# A nanobody on the helices of a phage head-to-tail adaptor

## The covered surface

The nanobody covered a largely helical face of a head-to-tail adaptor from an unclassified Caudoviricetes phage. On this face, nonpolar side chains lay among small polar residues and long, positively charged ones. All structures and binding effects described here were computed, and none was measured.

Target sequence: MHYFPNHVVTVVEAEIAAIKSTLARPEGEDVSRMARQRAASMLTRGEIESHEYPSAVIGQARDLLIEDRRKGGPAWCVFRQEWRVRVLQA

Starting nanobody: QVQLVESGGGLVQAGGSLRLSCAASGSILSINVMGWYRQAPGKQRELVAAISSDGSTDYADSVKGRFTISRDNAKNTVYLQMNSLKPGDTAVYYCNLQNLTLLSVEEYWGQGTQVTVSS

Folding the sequences together gives this model.
Amino acid sequence: MHYFPNHVVTVVEAEIAAIKSTLARPEGEDVSRMARQRAASMLTRGEIESHEYPSAVIGQARDLLIEDRRKGGPAWCVFRQEWRVRVLQA
Amino acid sequence: QVQLVESGGGLVQAGGSLRLSCAASGSILSINVMGWYRQAPGKQRELVAAISSDGSTDYADSVKGRFTISRDNAKNTVYLQMNSLKPGDTAVYYCNLQNLTLLSVEEYWGQGTQVTVSS
């Protein structure tokens, strides 16, 4: 499913967009900082290249949100709402 | 905007030592990576050593055990201690800083400093 009318979004794209939205909010600041620190370490060790940094941040943030879910944390609450809305529209 | 000022390059005999310094100024983000790259004539620029703001490091295989990267976060300065220098280490050495934003890398380079190792 490479092309769809502009109003159709894949579930994977919806998850990524929800993560980005969450990281930009105050509730997501701790997750953002930790994800960026992990991605910075990966970049330094040569595990990723610079062009892979954005996807590494997203991947680390996803793992961190799962941890935040187990604590009932504010970042997960925002992410769940953002993701649910976007998935329903897909 | 970030400016990088390198110092410490020069001519040295094989087996000798040099210490490079690179001071960064300007809009430096708290999460960043600094490092040293080198380029010999006719060759591609290659990573020598890198260090993140949290102290994580990496080295090219060719310099492991001989070169040590370190940083002073308060001064935004990175150092490269180069020991047991070989003629193959002869190159222009460039300081690099990568500011790590939410989803992008802002990269800055120094002007380069020549290191020449005589046999």

Residues are numbered sequentially along each chain, without an antibody numbering scheme. Every swap was made in the binder, and each candidate was built on and compared with the current lead, initially the starting nanobody.

At the outset, Ile31 in the binder's CDR1 loop lay against target Arg33, Arg36 and Gln37. CDR2 reached target Ser41 and Arg45, while CDR3 spread leucines from target Ala40 and Leu43 across to Lys20, Leu23 and the surface around Pro54.

## The CDR loops along the helices

The first candidate, D54S/L100I, had much lower predicted affinity. Binder Asp54 had hydrogen-bonded to target Ser41, and Leu100 in CDR3 had rested against target Ala40, Leu43 and Tyr53. Serine shortens the polar reach, and isoleucine branches closer to the backbone. Either could have mattered, but the variant could not be placed reliably on the target.

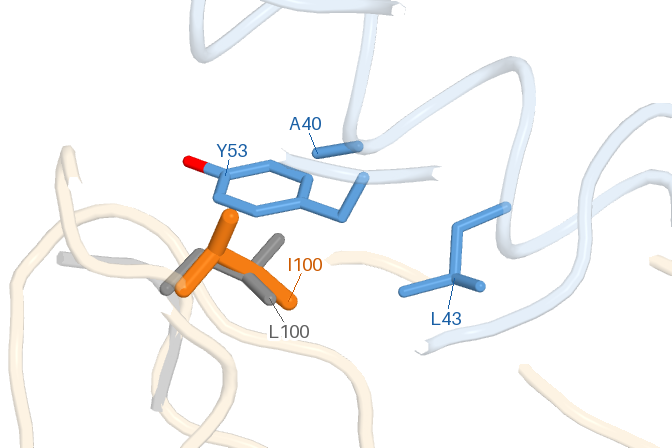
L100I laid onto the earlier pose near target Ala40, Leu43 and Tyr53, with the old side chain gray, the new one orange and target residues blue. In every panel, a dashed line is a polar contact in that particular model; the text follows the consensus of the predictions, so the two can differ.

T101E/S104L, both in CDR3, was predicted to destabilize the complex greatly. Glu101 kept the backbone hydrogen bond to target Tyr53, and Leu104 only grazed that tyrosine, as serine had. Elsewhere, binder Ala50 met target Thr44, but Asp54 lost target Ser41 and Leu100 lost target Leu43, suggesting an unfavorable shift in the fit.

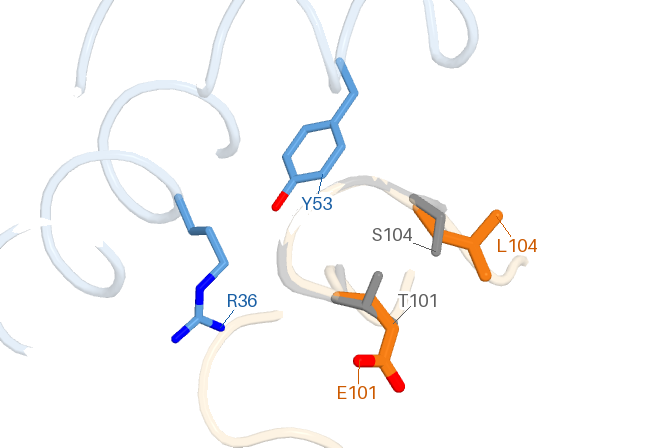
T101E/S104L with target Arg36 and Tyr53.

With I31P/S104G, predicted binding was sharply reduced, and the model found no dependable arrangement. Binder Ile31 had covered target Arg33, Arg36 and Gln37, whereas Ser104 had hardly engaged the target. Proline restricts a backbone and glycine loosens it, so either loop may have changed shape.

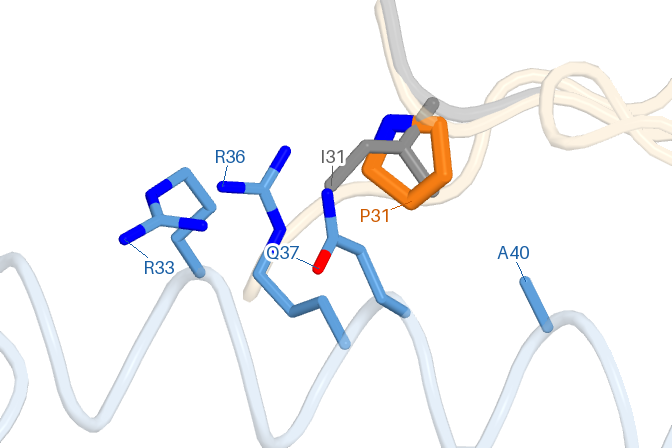
I31P laid onto the earlier pose beside target Arg33, Arg36, Gln37 and Ala40.

Predicted affinity was also far lower for S52N/L103M. Ser52 in CDR2 had brushed target Ala40 and Thr44, and Leu103 in CDR3 had nestled among target Lys20, Pro54, Val57 and Ile58. Flexible methionine might fill that patch less snugly, or asparagine might crowd the helix, but the pose was too uncertain to tell.

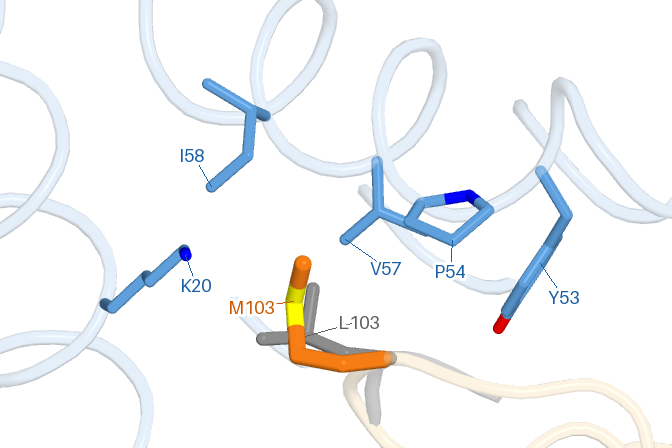
L103M among target Lys20, Tyr53, Pro54, Val57 and Ile58.

## CDR1, CDR2 and the target helix around Ser41

I31L/S56N reduced predicted binding substantially. Binder Leu31 lay against target Arg36 and Ala40, giving up isoleucine's contacts with Arg33 and Gln37. In CDR2, Asn56 only skimmed target Ser41, Thr44 and Arg45, and the hydrogen bonds to Ser41 from both Ser56 and Asp54 disappeared. A new contact between binder Leu102 and target Arg36 apparently did not compensate.

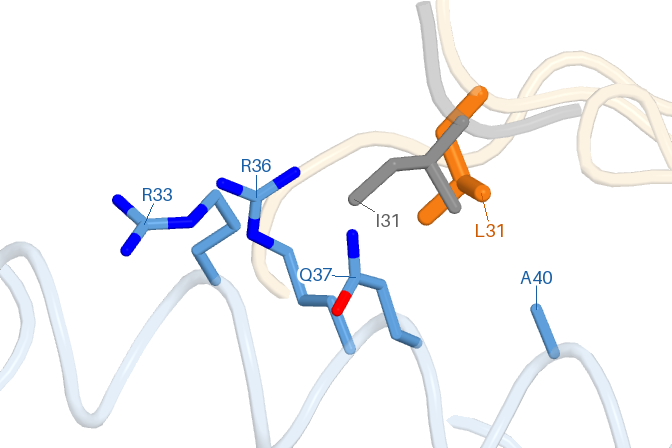
I31L beside target Arg33, Arg36, Gln37 and Ala40.

The candidate D54Y/S56L was predicted to destabilize the complex severely. It replaced both CDR2 side chains that had hydrogen-bonded to target Ser41 with larger, less polar ones. No trustworthy pose emerged, so crowding by the tyrosine remained only one possible explanation.

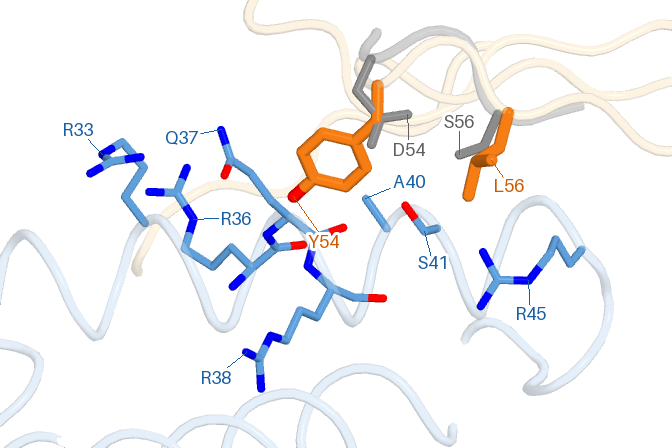
D54Y/S56L laid onto the earlier pose along the target helix bearing Arg33, Gln37, Ser41 and Arg45.

For L29S/S56L, predicted affinity was higher, and this candidate became the current lead. Binder Leu56 settled against target Ser41, Thr44 and Arg45, although the Ser41 hydrogen bonds from positions 54 and 56 were lost. Leucine can cover a threonine methyl group and an arginine's carbon stem, which may have offset that loss. In CDR1, Ser29 lightly touched target Arg36 where leucine had made no steady contact, and the Thr101 backbone gained a hydrogen bond to the same arginine. Leu56 was thus compatible with a predicted gain, casting suspicion on Tyr54 in the preceding candidate.

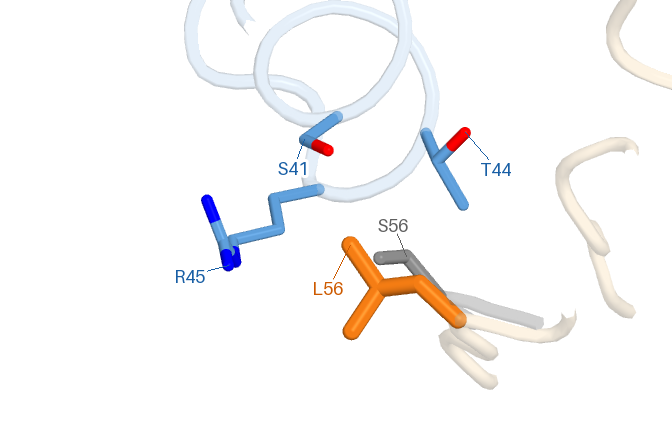
S56L beside target Ser41, Thr44 and Arg45.

V33I/Q98R improved predicted binding further and was carried forward as the current lead. In CDR1, Val33 had contacted only target Thr44, while the longer Ile33 also reached Ala40 and Leu43. In CDR3, Arg98 gave up glutamine's hydrogen bond to target Ser50 and merely brushed Leu43 and Ser50. Fuller nonpolar packing was the more evident explanation, though neither swap was tested alone.

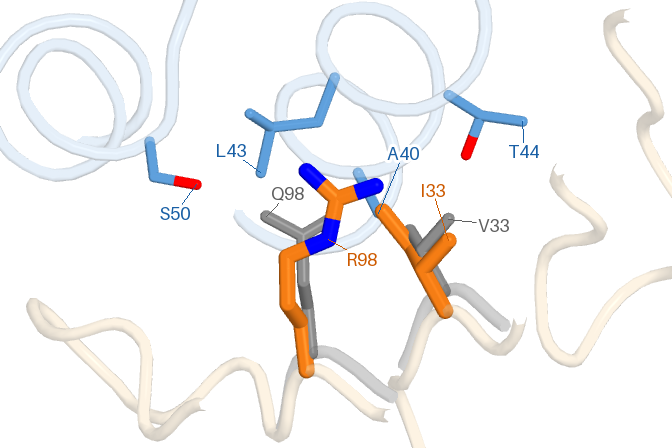
V33I/Q98R with target Ala40, Leu43, Thr44 and Ser50.

## The CDR3 leucines and the CDR2 flank

S52I/L103F had far lower predicted affinity. Binder Ile52 extended serine's contact with target Thr44 to Ala40 and Ser41, but Ile33 lost Thr44 and Leu56 lost both Ser41 and Thr44. The added bulk seemed to displace its neighbors. Meanwhile, binder Phe103 gained target Leu23 at the expense of Pro54.

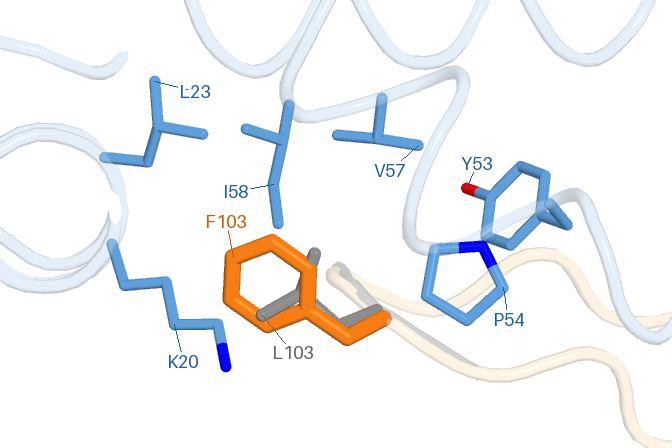
L103F among target Lys20, Leu23, Pro54, Val57 and Ile58.

L56F/L100Y was predicted to destabilize the complex strongly, and its placement was unresolved. Binder Leu56 had covered target Ser41, Thr44 and Arg45. Leu100 had fitted against target Ala40, Leu43 and Tyr53, with its backbone hydrogen-bonded to Arg36. Rigid rings may have been too large for one or both sites.

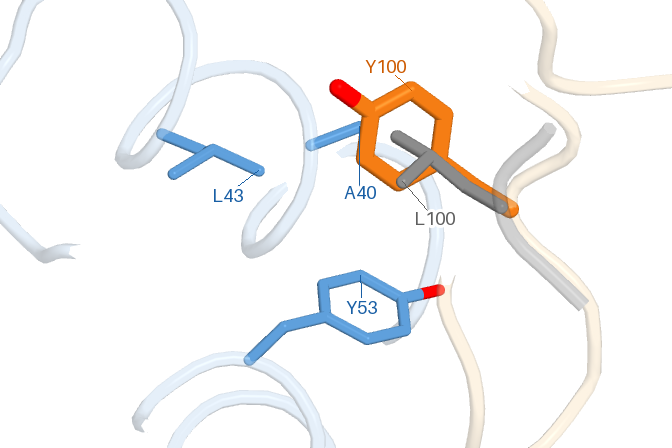
L100Y near target Ala40, Leu43 and Tyr53.

Predicted binding was greatly reduced by R98Q/L103I. Restoring binder Gln98 restored the hydrogen bond to target Ser50, but Ile103 held only target Lys20 and Pro54, losing Val57 and Ile58. Leucine branches farther from the backbone than its isomer, which plausibly let it span the whole patch.

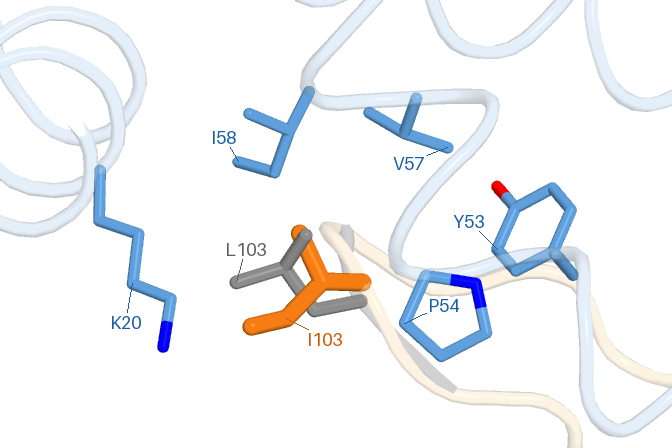
L103I with target Lys20, Pro54, Val57 and Ile58.

With A50D/L102G, predicted affinity was much lower and no credible pose was obtained. Ala50 in CDR2 had sat just within reach of target Thr44, and Leu102 in CDR3 had leaned on target Leu23. The swaps risked burying a charge at the first site and removed a nonpolar side chain from the second.

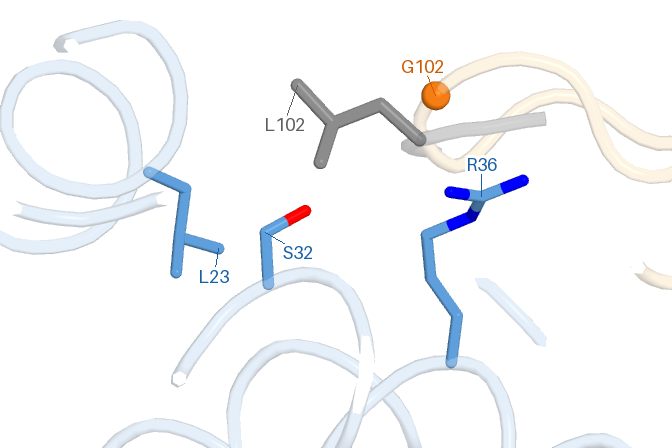
L102G laid onto the earlier pose near target Leu23, Ser32 and Arg36.

L56F/V105A likewise brought a large reduction in predicted binding. Binder Phe56 retained target Ser41 but lost Thr44 and Arg45. In CDR3, Ala105 kept target Tyr53 but no longer reached Ser50 as valine had. The larger and the smaller side chain both covered less of the target, suggesting that shape mattered more than size.

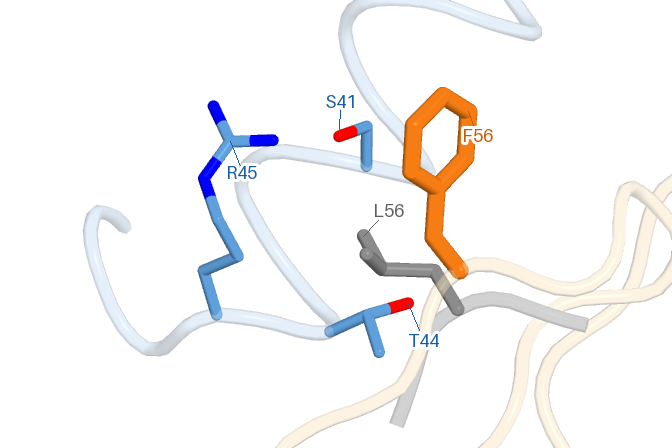
L56F beside target Ser41, Thr44 and Arg45.

The adjacent swaps L102Y/L103Y were predicted to destabilize the complex markedly. Binder Tyr102 left target Leu23 for Arg36. Tyr103 kept target Lys20, Val57 and Ile58 but, like phenylalanine before it, missed Pro54. Flat rings appeared to follow this surface less closely than leucines.

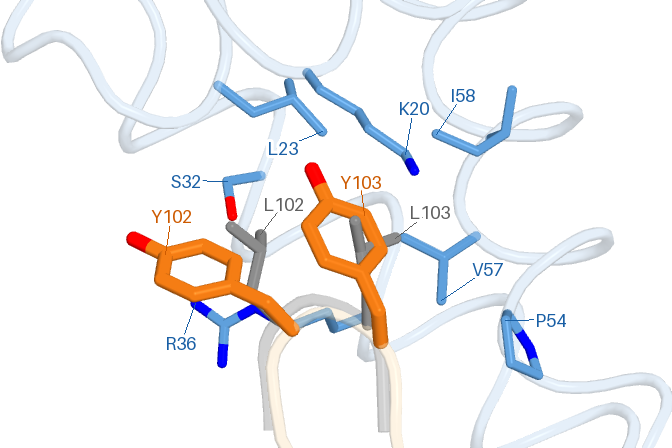
L102Y/L103Y with target Lys20, Leu23, Arg36, Pro54, Val57 and Ile58.

## The CDR2 edge and the CDR3 backbone

D58L/T101N left predicted binding essentially unchanged, and the current lead stayed. Binder Leu58 lay against target Arg45 as aspartate had, suggesting that a negative charge was not essential there. Asn101 preserved the hydrogen bond to target Tyr53, a backbone interaction that needs no particular side chain.

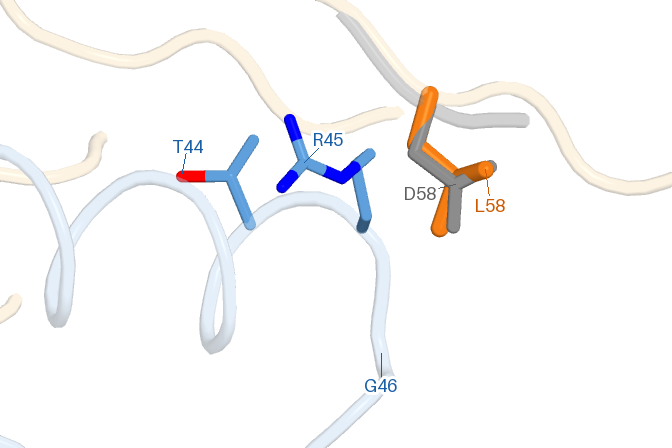
D58L near target Thr44, Arg45 and Gly46.

For S52Y/V105F, predicted affinity was far lower. Binder Ser52 had fitted against target Thr44, and Val105 against target Ser50 and Tyr53. Large rings at these compact sites may have held the surfaces apart, although the model gave no reliable pose to confirm it.

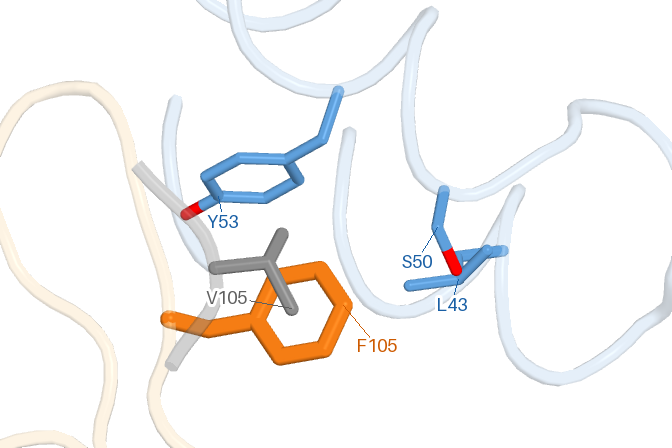
V105F near target Leu43, Ser50 and Tyr53.

Predicted binding was about unchanged with L56S/D58N, which was not retained. Binder Ser56 again hydrogen-bonded to target Ser41, while Asn58 lay against target Thr44 and Arg45 and hydrogen-bonded to the Thr44 backbone. Binder Leu100 lost target Leu43. At this edge, polar contacts seemed able to stand in for leucine's packing.

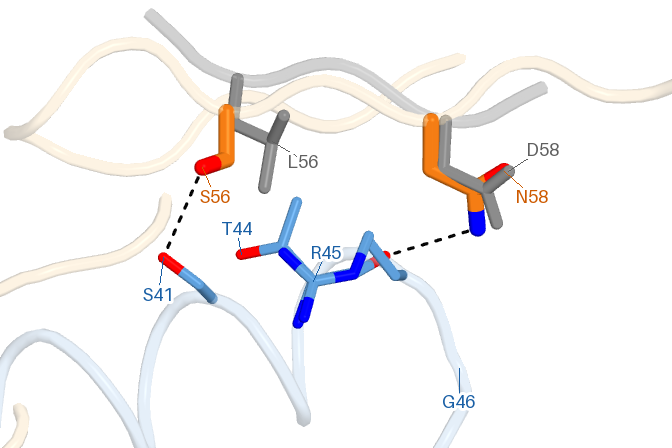
L56S/D58N with target Ser41, Thr44, Arg45 and Gly46.

T101S/L103V reduced predicted binding steeply. Binder Ser101 maintained the backbone hydrogen bond to target Tyr53, but Val103 only grazed target Pro54 and lost Lys20, Val57 and Ile58. Valine was probably too short for the patch.

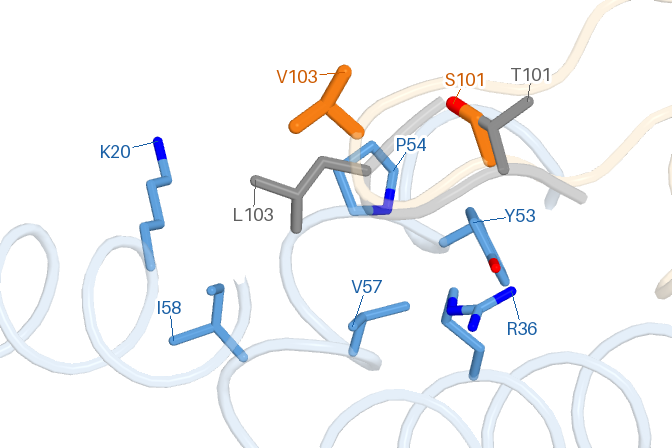
T101S/L103V with target Lys20, Arg36, Tyr53, Pro54, Val57 and Ile58.

S53N/T101M was predicted to stabilize the complex and became the current lead. In CDR2, Ser53 had made no steady contact, whereas the longer Asn53 hydrogen-bonded to target Gln37. The Met101 backbone bonded to target Arg36 as well as Tyr53, and binder Ser29 also gained a hydrogen bond to Arg36. This extended polar network plausibly explained the gain, though the swaps' shares could not be separated.

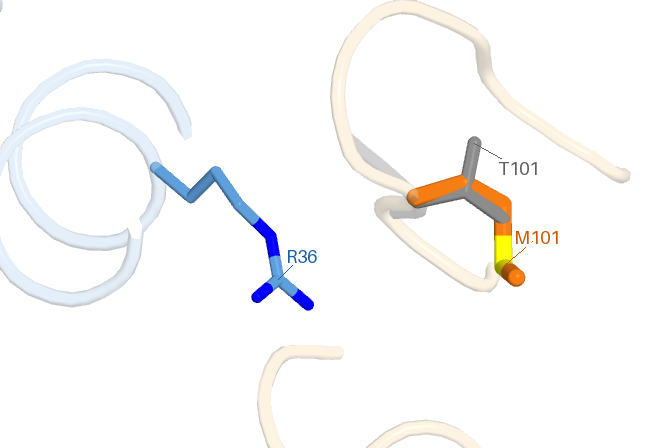
T101M beside target Arg36.

## The assembled interface

That last candidate was the best overall, carrying L29S/V33I/S53N/S56L/Q98R/T101M. Its predicted affinity was far higher than that of the starting nanobody, and its interface was modelled with confidence.

Final nanobody: QVQLVESGGGLVQAGGSLRLSCAASGSISSINIMGWYRQAPGKQRELVAAISNDGLTDYADSVKGRFTISRDNAKNTVYLQMNSLKPGDTAVYYCNLRNLMLLSVEEYWGQGTQVTVSS

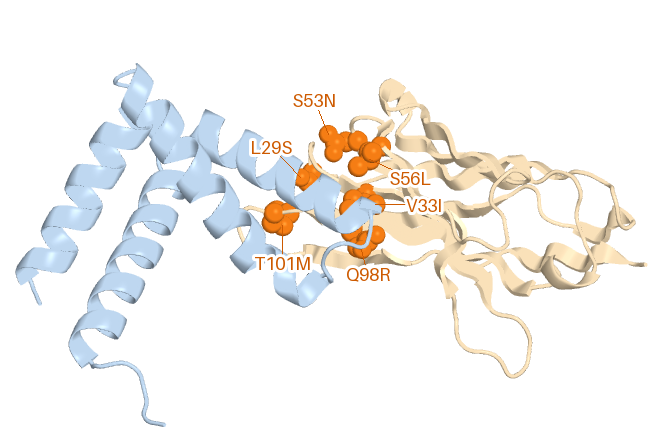
The whole final complex, with the target pale blue, the binder pale orange and side chains that differ from the start as orange spheres.

Because swaps came in pairs, the preferences of single positions remained inferences. The predictions favored a core of branched aliphatic side chains on the binder. Leu103 spanned target Lys20, Pro54, Val57 and Ile58, and every candidate that replaced it fared much worse. Leu102 covered target Leu23 and Ala24, while Leu100 and Ile33 shared target Ala40 and Leu43. Ile31 lay along target Arg33, Arg36 and Gln37, and Val105 met target Tyr53.

Around this core, the predictions favored hydrogen-bond partners for target Arg36, Gln37 and Tyr53, supplied by binder Ser29, Asn53 and the backbone at positions 100 and 101. Position 101 accommodated threonine, asparagine or methionine. The edge near target Ser41 and Arg45 accepted either Leu56 or the polar pair Ser56 and Asn58.

The predictions disfavored candidates that enlarged binder Ser52, trimmed the side chains at 102, 103 or 105, or introduced aromatic rings at 52, 54, 56, 100, 102, 103 or 105. Overall, they favored close-fitting aliphatic side chains bordered by hydrogen bonds, with added bulk only where it left neighboring contacts intact.